# A nanobody against a Fructobacillus DUF722 protein

A glutamate on one of the target's helices was the most distinctive residue of this site, met by charged, polar and aliphatic side chains of the starting nanobody at once. The target was a DUF722 domain-containing protein from Fructobacillus, possibly just one domain of it, and the binder was a 118-residue VHH. All structures were computed, and every verdict on binding came from a prediction about the interface, not from a measurement.

Target sequence: MADKIDKLFREYFSGELEKNIALRKFELRSAQSADENIGGGRVENVNNEKTKVEGVLIKEYDDQELNLLQARYNAVHDFIVDNDLELVNMLDYYYDERKHYVWTKVARLVFKSERQCQNDRDKAKYRFLLRNTWIS

Starting nanobody: QVQLVESGGGLVQAGGSLRLSCAASRSVSNLKAMGWYRQAPGKQRELVADISSLLIPYYADSVKGRFTIARDNAKNTAYLQMNSLKPEDTAVYYCNALLKSFTYKRLWGQGTQVTVSS

Modelled complex:
């Protein structure tokens, strides 16, 4: 439970969650193009650019993986906008794996003790869980 | 220094449409998200919609299906198409940009009145 929230925050703050959403959208578009290029398939009056765009949008709308990724993005994004930027910056320092910051570094950057930063992180995770119990 | 230039807004009848735009004054690689908050008299400011640099949108539940946000990264501009407007959408709409360099920072536009008459 806590590990899943930590993983989600890491994916959000590192930018990987956004990249995964974009990648899934690209995969769905590539699959649509491959289907249209399969010889002997049912290619009738599908030369309308509007029909192709509608087909991609329907795939994205119905795609369970994309919908879950988007829902996870929305949950963290909505949580972030409800919090003070001091807390957001502390979480960003800690969860953005590209920075490789340990708690000692994070604490210095936000002018708090390590214990206070860890407590603030734990409180944030708990508040996030209460609003997003479906993420487990 | 990045500044936000807003346009659009105004008075419209219920069921009508408006389009807001917001341009950042210069291109910055750290422009993480652009969007709109709104605030009606006596209410807290709320996020309406924003869109990330990878064009990943977020919509408040109250506007899903009616509002569409888009972003043109080449022009550093976001657009909010507001359809099927309701009197409840009446508010001052503030463009917001979320910047991330070393720290997260927010920039705010001057605000644009949107009034939906019944």
């Amino acid at each position: 439970m806590a590990d899943k929230i930590d993983k989600l925050f890491r994916e959000y703050f590192s930018g990987e969650l956004e990249k995964n959403i974009a990648l899934r959208k690209f995969e769905l578009r590539s699959a649509q193009s491959a289907d249209e290029n399969i010889g002997g398939g049912r290619v009738e009056n599908v030369n309308n650019e509007k029909t192709k765009v509608e087909g991609v949008l329907i795939k994205e709308y119905d795609d369970q993986e994309l919908n879950l990724l988007q829902a996870r993005y929305n949950a963290v994004h909505d949580f972030i906008v409800d919090n003070d930027l001091e807390l957001v910056n502390m979480l960003d320092y800690y969860y953005d794996e590209r920075k490789h910051y340990v708690w000692t570094k994070v604490a210095r950057l936000v002018f708090k003790s390590e214990r206070q930063c860890q407590n603030d992180r734990d409180k944030a995770k708990y508040r996030f869980l209460l609003r997003n119990t479906w993420i487990s | 220094q990045v500044q936000l230039v807003e346009s659009g807004g105004g008075l419209v009848q219920a069921g009508g449409s408006l389009r807001l735009s917001c341009a950042a004054s210069r291109s910055v690689s750290n422009l993480k998200a652009m969007g709109w908050y709104r605030q009606a008299p006596g209410k807290q400011r709320e996020l309406v919609a924003d869109i990330s640099s990878l064009l990943i949108p977020y919509y408040a539940d109250s506007v899903k299906g009616r509002f569409t946000i888009a972003r043109d990264n080449a022009k550093n501009t976001a657009y909010l198409q507001m359809n099927s407007l309701k009197p409840e959408d009446t508010a001052v709409y503030y463009c917001n940009a979320l910047l991330k360099s070393f720290t997260y920072k927010r920039l705010w536009g001057q605000g644009t009145q949107v009034t939906v008459s019944s």

Residues are numbered sequentially along each chain, not by an antibody scheme. The glutamate was target Glu18, which formed a salt bridge with binder Lys32 in CDR1. CDR2 covered it and the helical surface around target Tyr73 and His77, while CDR3 lay across target Val88, Asn89, Asp92 and Tyr93. Every replacement was made in the nanobody, on the running best, which at first was the starting design.

## CDR2 and the CDR3 tip

The first design combined Ser52Lys and Pro57Thr in CDR2 with Phe102Leu in CDR3. Ser52 had hydrogen-bonded to target Glu18, the backbone of Pro57 to target Gln70, and Phe102 had rested against target Tyr93 and Leu109. Predicted affinity was about the same, and the replacements were dropped. Lys52 formed a salt bridge with Glu18 and Thr57 kept the backbone bond, while Leu102 traded the ring's packing for a backbone hydrogen bond to Tyr93. Binder Leu55 gained contact with target Ala22 and Lys25, but binder Leu54 left target Glu18 and Lys19. Gains and losses may have cancelled.

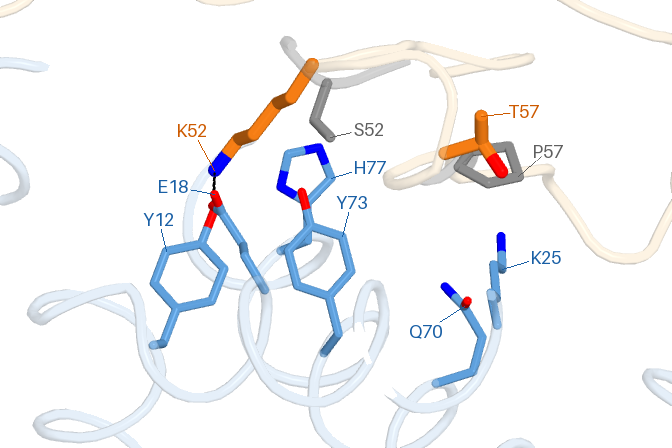
Pro57Thr and Ser52Lys, with old side chains in gray, new ones in orange and target residues, including Glu18, Lys25 and Gln70, in blue. These views use one predicted model apiece and draw its polar contacts as dashes; the text goes by what most predictions agree on, which may be fewer bonds.

Phe102Tyr, tried alone, added a hydroxyl to the ring that had lain on target Tyr93 and Leu109. It was expected neither to help nor to hurt and was not kept. Like the leucine, Tyr102 gave up that packing and hydrogen-bonded to Tyr93 through its backbone, suggesting that the loop tip could settle in more than one way.

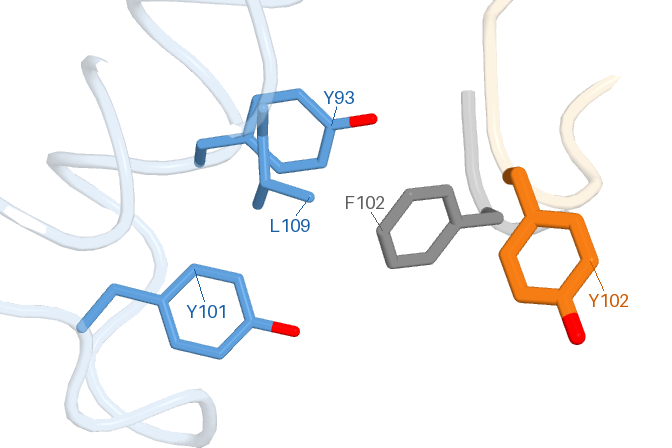
Phe102Tyr beside target Tyr93, Tyr101 and Leu109.

Lys100Arg, Phe102Val and Arg106Ile then changed CDR3 together. Lys100 had formed salt bridges with target Asp92 and Asp96, close to the like charges of target Arg98 and Lys99. Phe102 had covered target Tyr93 and Leu109, and Arg106 had only grazed target Val81 and Leu85. This design was predicted to bind far worse and was set aside. It could not be placed reliably on the target, so its contacts were unknown. A bulkier cation may have fitted poorly among the mixed charges, or valine may have stiffened the tip, but no single replacement could be blamed.

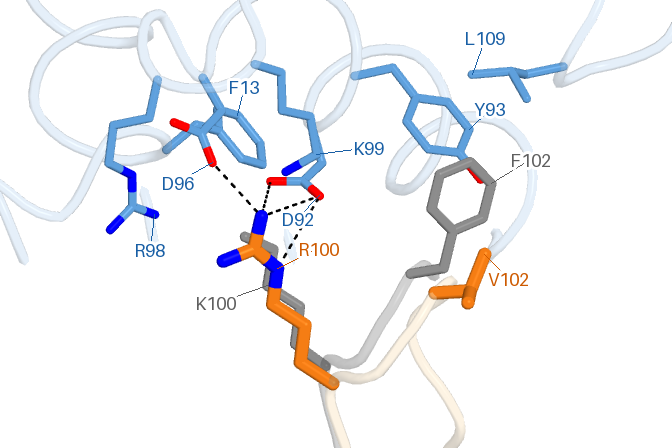
Lys100Arg and Phe102Val, with target Asp92, Tyr93, Asp96, Arg98, Lys99 and Leu109.

## CDR2 around target Glu18

Ile56Met put a longer, unbranched side chain where isoleucine had nestled against target Glu18, Ile21 and Tyr73. Predicted affinity hardly moved, and isoleucine stayed. The nanobody shifted on the target, and Met56 lay against target Asn74 instead. Binder Ser52 and Leu54 left Glu18 for target His77 and Tyr73 respectively, binder Asp50 lost its packing on His77, and framework Tyr37 hydrogen-bonded to the backbone of target Val81. The new arrangement apparently made up for what it abandoned.

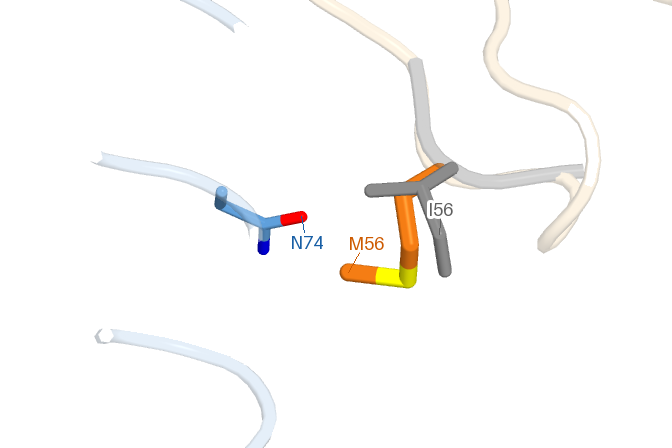
Ile56Met near target Asn74, with the old binder laid onto the new pose.

Ser52Asn swapped the hydroxyl that had bonded to target Glu18 for an amide. The design was predicted to bind about as well as the running best, which stood. Asn52 hydrogen-bonded to both Glu18 and target Tyr73, and binder Arg106 reached the backbone of target Val81. However, binder Leu54 lost target Lys19, Ile56 lost Glu18, and Pro57 lost its bond to target Gln70. The larger side chain probably won its extra bond by nudging its neighbours away.

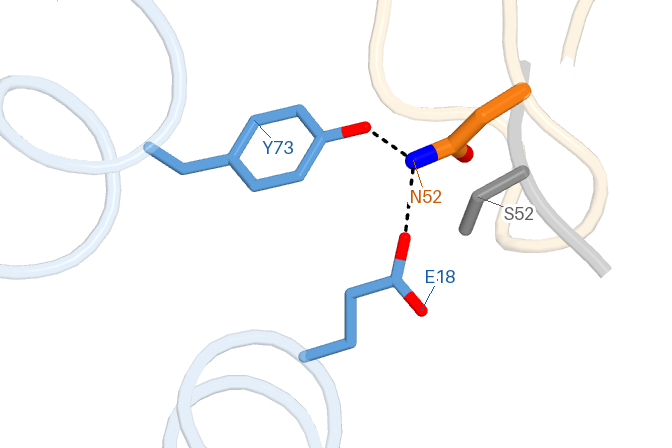
Ser52Asn with target Glu18 and Tyr73.

Leu54Tyr introduced an aromatic ring where leucine had leaned on target Glu18 and Lys19. No real change in binding was predicted, and it was not carried forward. Tyr54 touched the same residues, whose aliphatic stems presumably offered a ring no more than they offered a leucine.

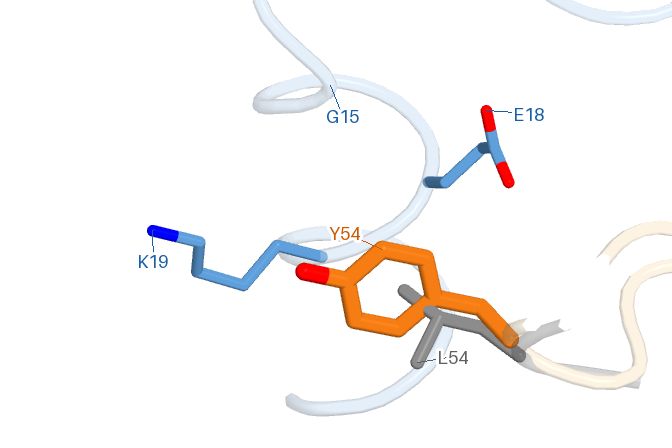
Leu54Tyr next to target Gly15, Glu18 and Lys19.

## Position 104 and the surrounding interface

Tyr104Lys replaced a CDR3 ring that had sat against target Phe13, Val88 and Asp92, with its backbone bonded to target Asn89. Predicted affinity stayed roughly level, so tyrosine remained. Lys104 lay along Asp92 and formed a salt bridge with it, giving up the other contacts. Binder Lys100 lost its own bridge to Asp92 and moved away from target Lys99, and binder Phe102 came off target Tyr93. The new lysine seemed to take over an existing charge pair instead of adding one.

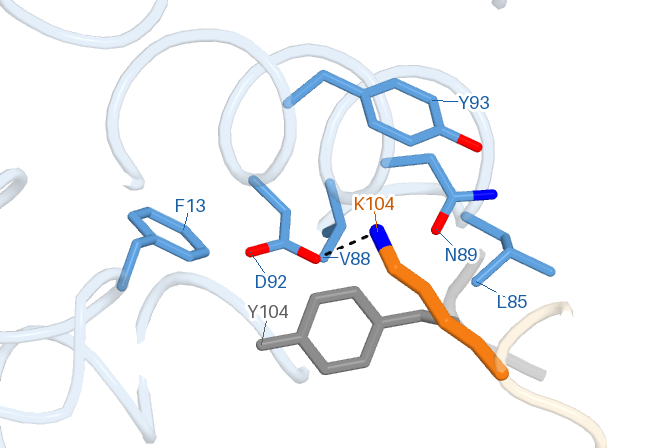
Tyr104Lys among target Phe13, Val88, Asn89 and Asp92.

The next design carried Asp50Leu, Ile56Phe and Tyr104Ser. Asp50 had packed against and hydrogen-bonded to target His77, Ile56 had touched target Glu18, Ile21 and Tyr73, and Tyr104 had covered target Phe13, Val88 and Asp92. Together they were predicted to diminish binding greatly and were discarded. No dependable pose emerged. Leucine could not supply the hydrogen bond, phenylalanine may have crowded its niche, and serine offered little to pack with, but their shares could not be separated.

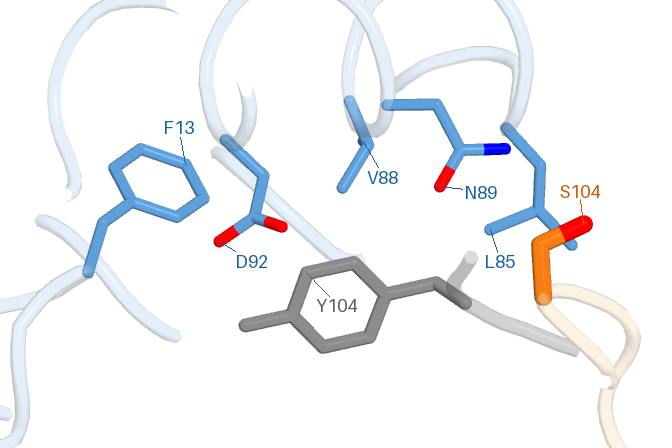
Tyr104Ser laid onto the earlier design's pose, with target Phe13, Val88, Asn89 and Asp92.

Ser53Pro, Ile56Val and Tyr104Phe came next. Ser53 had made no consistent contact, Ile56 had lain against target Glu18, Ile21 and Tyr73, and Tyr104 against target Phe13, Val88 and Asp92. Predicted affinity was higher, and this design became the running best with all three replacements. Pro53 just brushed Glu18, and Val56 kept the isoleucine's partners. Phe104 packed against target Val88, Asn89 and Asp92, retaining the backbone bond to Asn89. Binder Ser52 now also packed against Glu18, and the backbone of binder Leu54 hydrogen-bonded to it. Proline may have steadied CDR2 around the glutamate, although no replacement was tested alone.

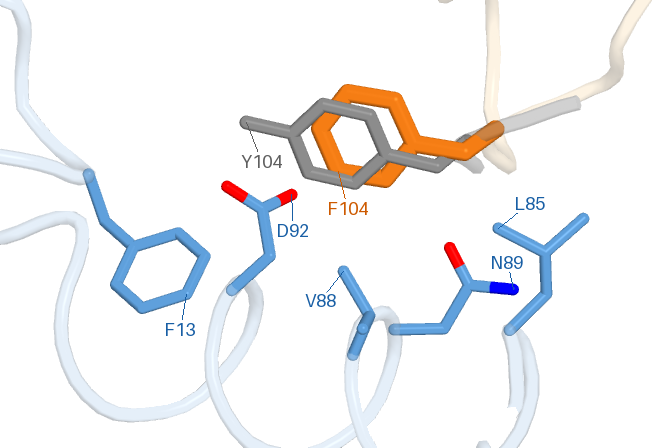
Tyr104Phe with target Phe13, Leu85, Val88, Asn89 and Asp92.

Asp50Thr, Lys100Ile and Phe104Gly were made on that background. Asp50 had bonded to target His77, Lys100 had paired with target Asp92 near target Lys99, and Phe104 had covered target Val88, Asn89 and Asp92. The combination was expected to hurt badly and was not retained. The modelling gave no trustworthy placement. Removing a carboxylate, a positive charge and a ring at once plausibly weakened the hold of both loops.

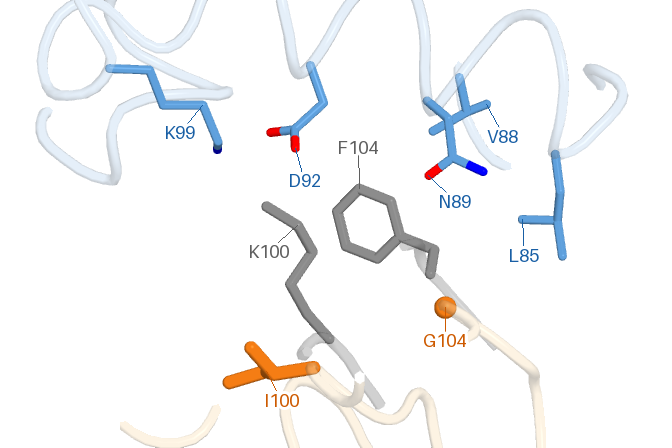
Phe104Gly and Lys100Ile laid onto the earlier design's pose, with target Val88, Asn89, Asp92 and Lys99.

Another design joined Pro53Leu, Phe104Leu and Arg106Pro. Pro53 and Arg106 had made only glancing contact, with target Glu18 and Val81 respectively, whereas Phe104 had sat firmly on target Val88, Asn89 and Asp92. Predicted affinity was far lower, leaving the running best in place. This complex too was uncertain in its geometry. Proline at 106 may have distorted the base of CDR3, though losing Pro53 or the ring could also have mattered.

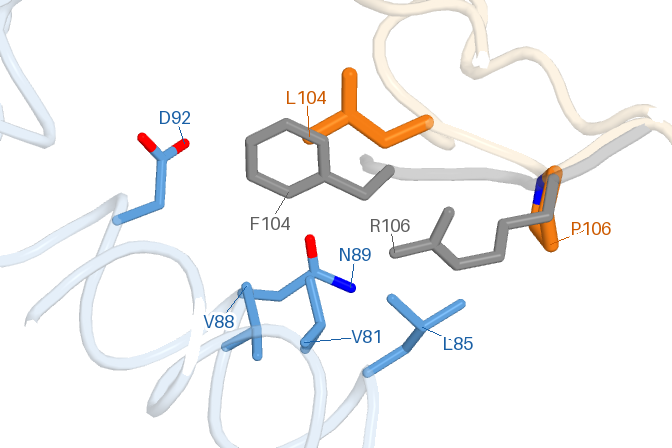
Phe104Leu and Arg106Pro laid onto the earlier design's pose, with target Val81, Leu85, Val88, Asn89 and Asp92.

## The flanks of CDR2 and CDR3

Pro57Leu altered a residue that had met the target only through a backbone hydrogen bond to Gln70. By itself it was predicted to diminish binding sharply, and proline stayed. Leu57 kept that bond, so the contacts did not explain the result. Threonine had been tolerated here, alongside other replacements on the earlier background, so proline's rigidity was unlikely to be the whole explanation.

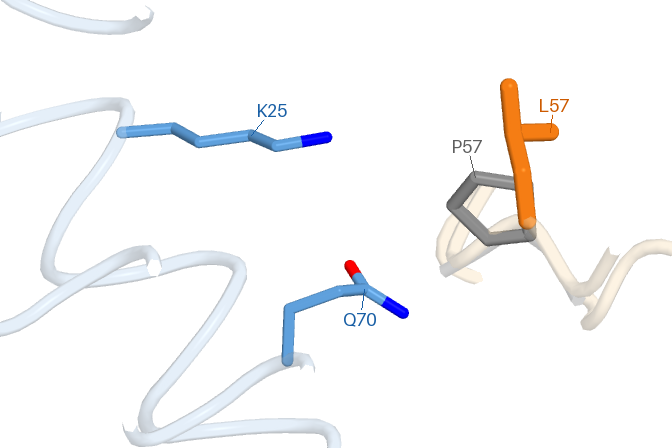
Pro57Leu near target Lys25 and Gln70.

Ser52Thr was paired with Val56Ile and Phe104Tyr, which restored starting residues. Ser52 had bonded to and packed against target Glu18, Val56 had touched target Glu18, Ile21 and Tyr73, and Phe104 target Val88, Asn89 and Asp92. The design was predicted to bind neither better nor worse and was not adopted. Each new side chain kept its predecessor's contacts, though binder Leu54 lost target Lys19. This hinted that Pro53, still present, mattered to the earlier gain, but the accompanying Thr52 left that unproven.

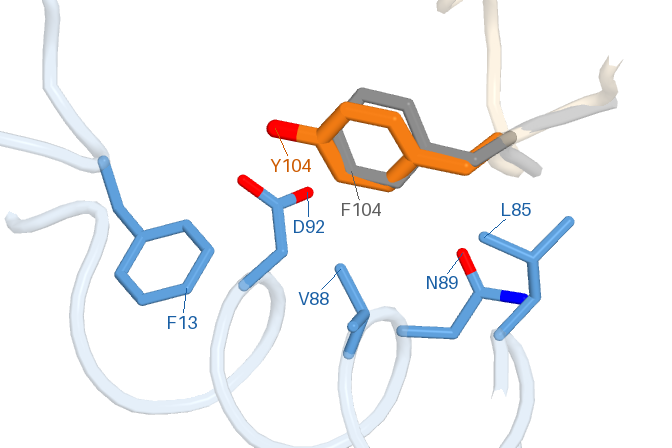
Phe104Tyr with target Phe13, Val88, Asn89 and Asp92.

Thr103Glu placed a negative charge where threonine had rested on target Asn89. Predicted affinity was essentially unchanged, and threonine remained. Glu103 only skimmed Asn89 and target Tyr93 and found no salt bridge, suggesting that this side chain contributed little.

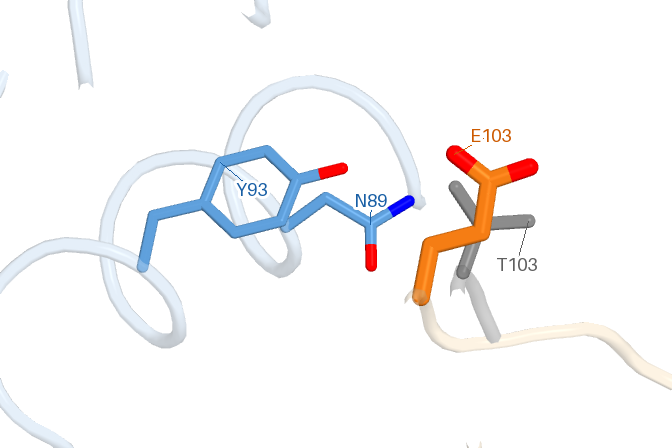
Thr103Glu beside target Asn89 and Tyr93.

Arg106His exchanged a long cation that had scarcely reached target Val81 for a compact ring. It was predicted to boost binding and joined the running best. His106 packed against target Leu85, a nonpolar surface probably better suited to a mostly neutral ring than to arginine. Elsewhere, binder Lys32 packed against target Tyr12 and regained its salt bridge with target Glu18. Binder Lys100 hydrogen-bonded to the backbone of target Phe13 and drew away from target Lys99. Framework Leu47 lost target Val81, and binder Leu54 lost its backbone bond to Glu18. Part of the benefit may therefore have come from reseating the whole nanobody.

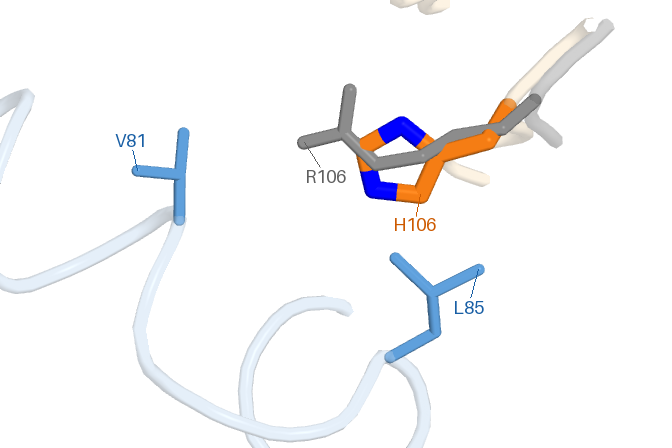
Arg106His with target Val81 and Leu85.

## What the target wants

The best design overall carried Ser53Pro, Ile56Val, Tyr104Phe and Arg106His. It was predicted to bind far better than the start, and its interface was modelled with confidence.

Final nanobody: QVQLVESGGGLVQAGGSLRLSCAASRSVSNLKAMGWYRQAPGKQRELVADISPLLVPYYADSVKGRFTIARDNAKNTAYLQMNSLKPEDTAVYYCNALLKSFTFKHLWGQGTQVTVSS

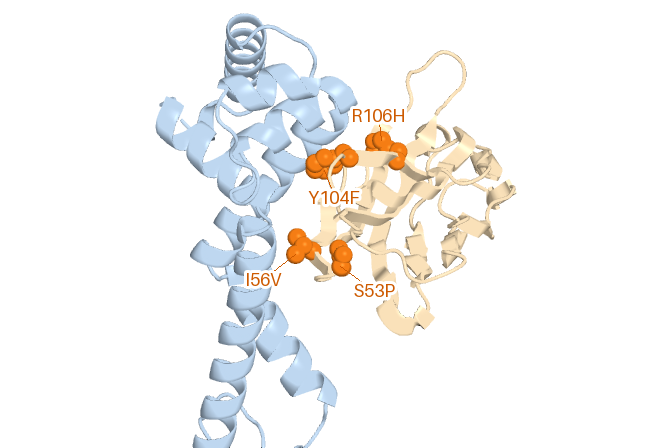
The whole final complex, with the target in pale blue, the binder in pale orange and side chains that differ from the start as orange spheres.

Around target Glu18, the predictions favored binder Lys32 as a charge partner, nonpolar packing from positions 54 and 56, and a loop containing Pro53. Valine or isoleucine suited position 56, against target Ile21 and Tyr73. Binder Asp50 held target His77, and binder Tyr58 covered target Asn74, His77 and Asp78, hydrogen-bonding to Asp78. Neither Lys32 nor Tyr58 was varied, so their importance rested on modelled contacts alone.

In CDR3, the favored arrangement had Lys100 facing target Asp92 and Asp96, an aromatic ring at 104 over target Phe13, Val88 and Asp92, and histidine at 106 on target Leu85. Phe102 covered target Tyr93 and Leu109, though leucine and tyrosine were tolerated there. Positions 52 and 103 also accepted other polar or charged residues without predicted gain.

The clearest single replacement to avoid was leucine at 57. The predictions also disfavored every combination that replaced Asp50 or Lys100, put serine, glycine or leucine at 104, or put isoleucine or proline at 106, although none of those was tested alone. New salt bridges and hydrogen bonds brought no predicted benefit when they displaced existing contacts.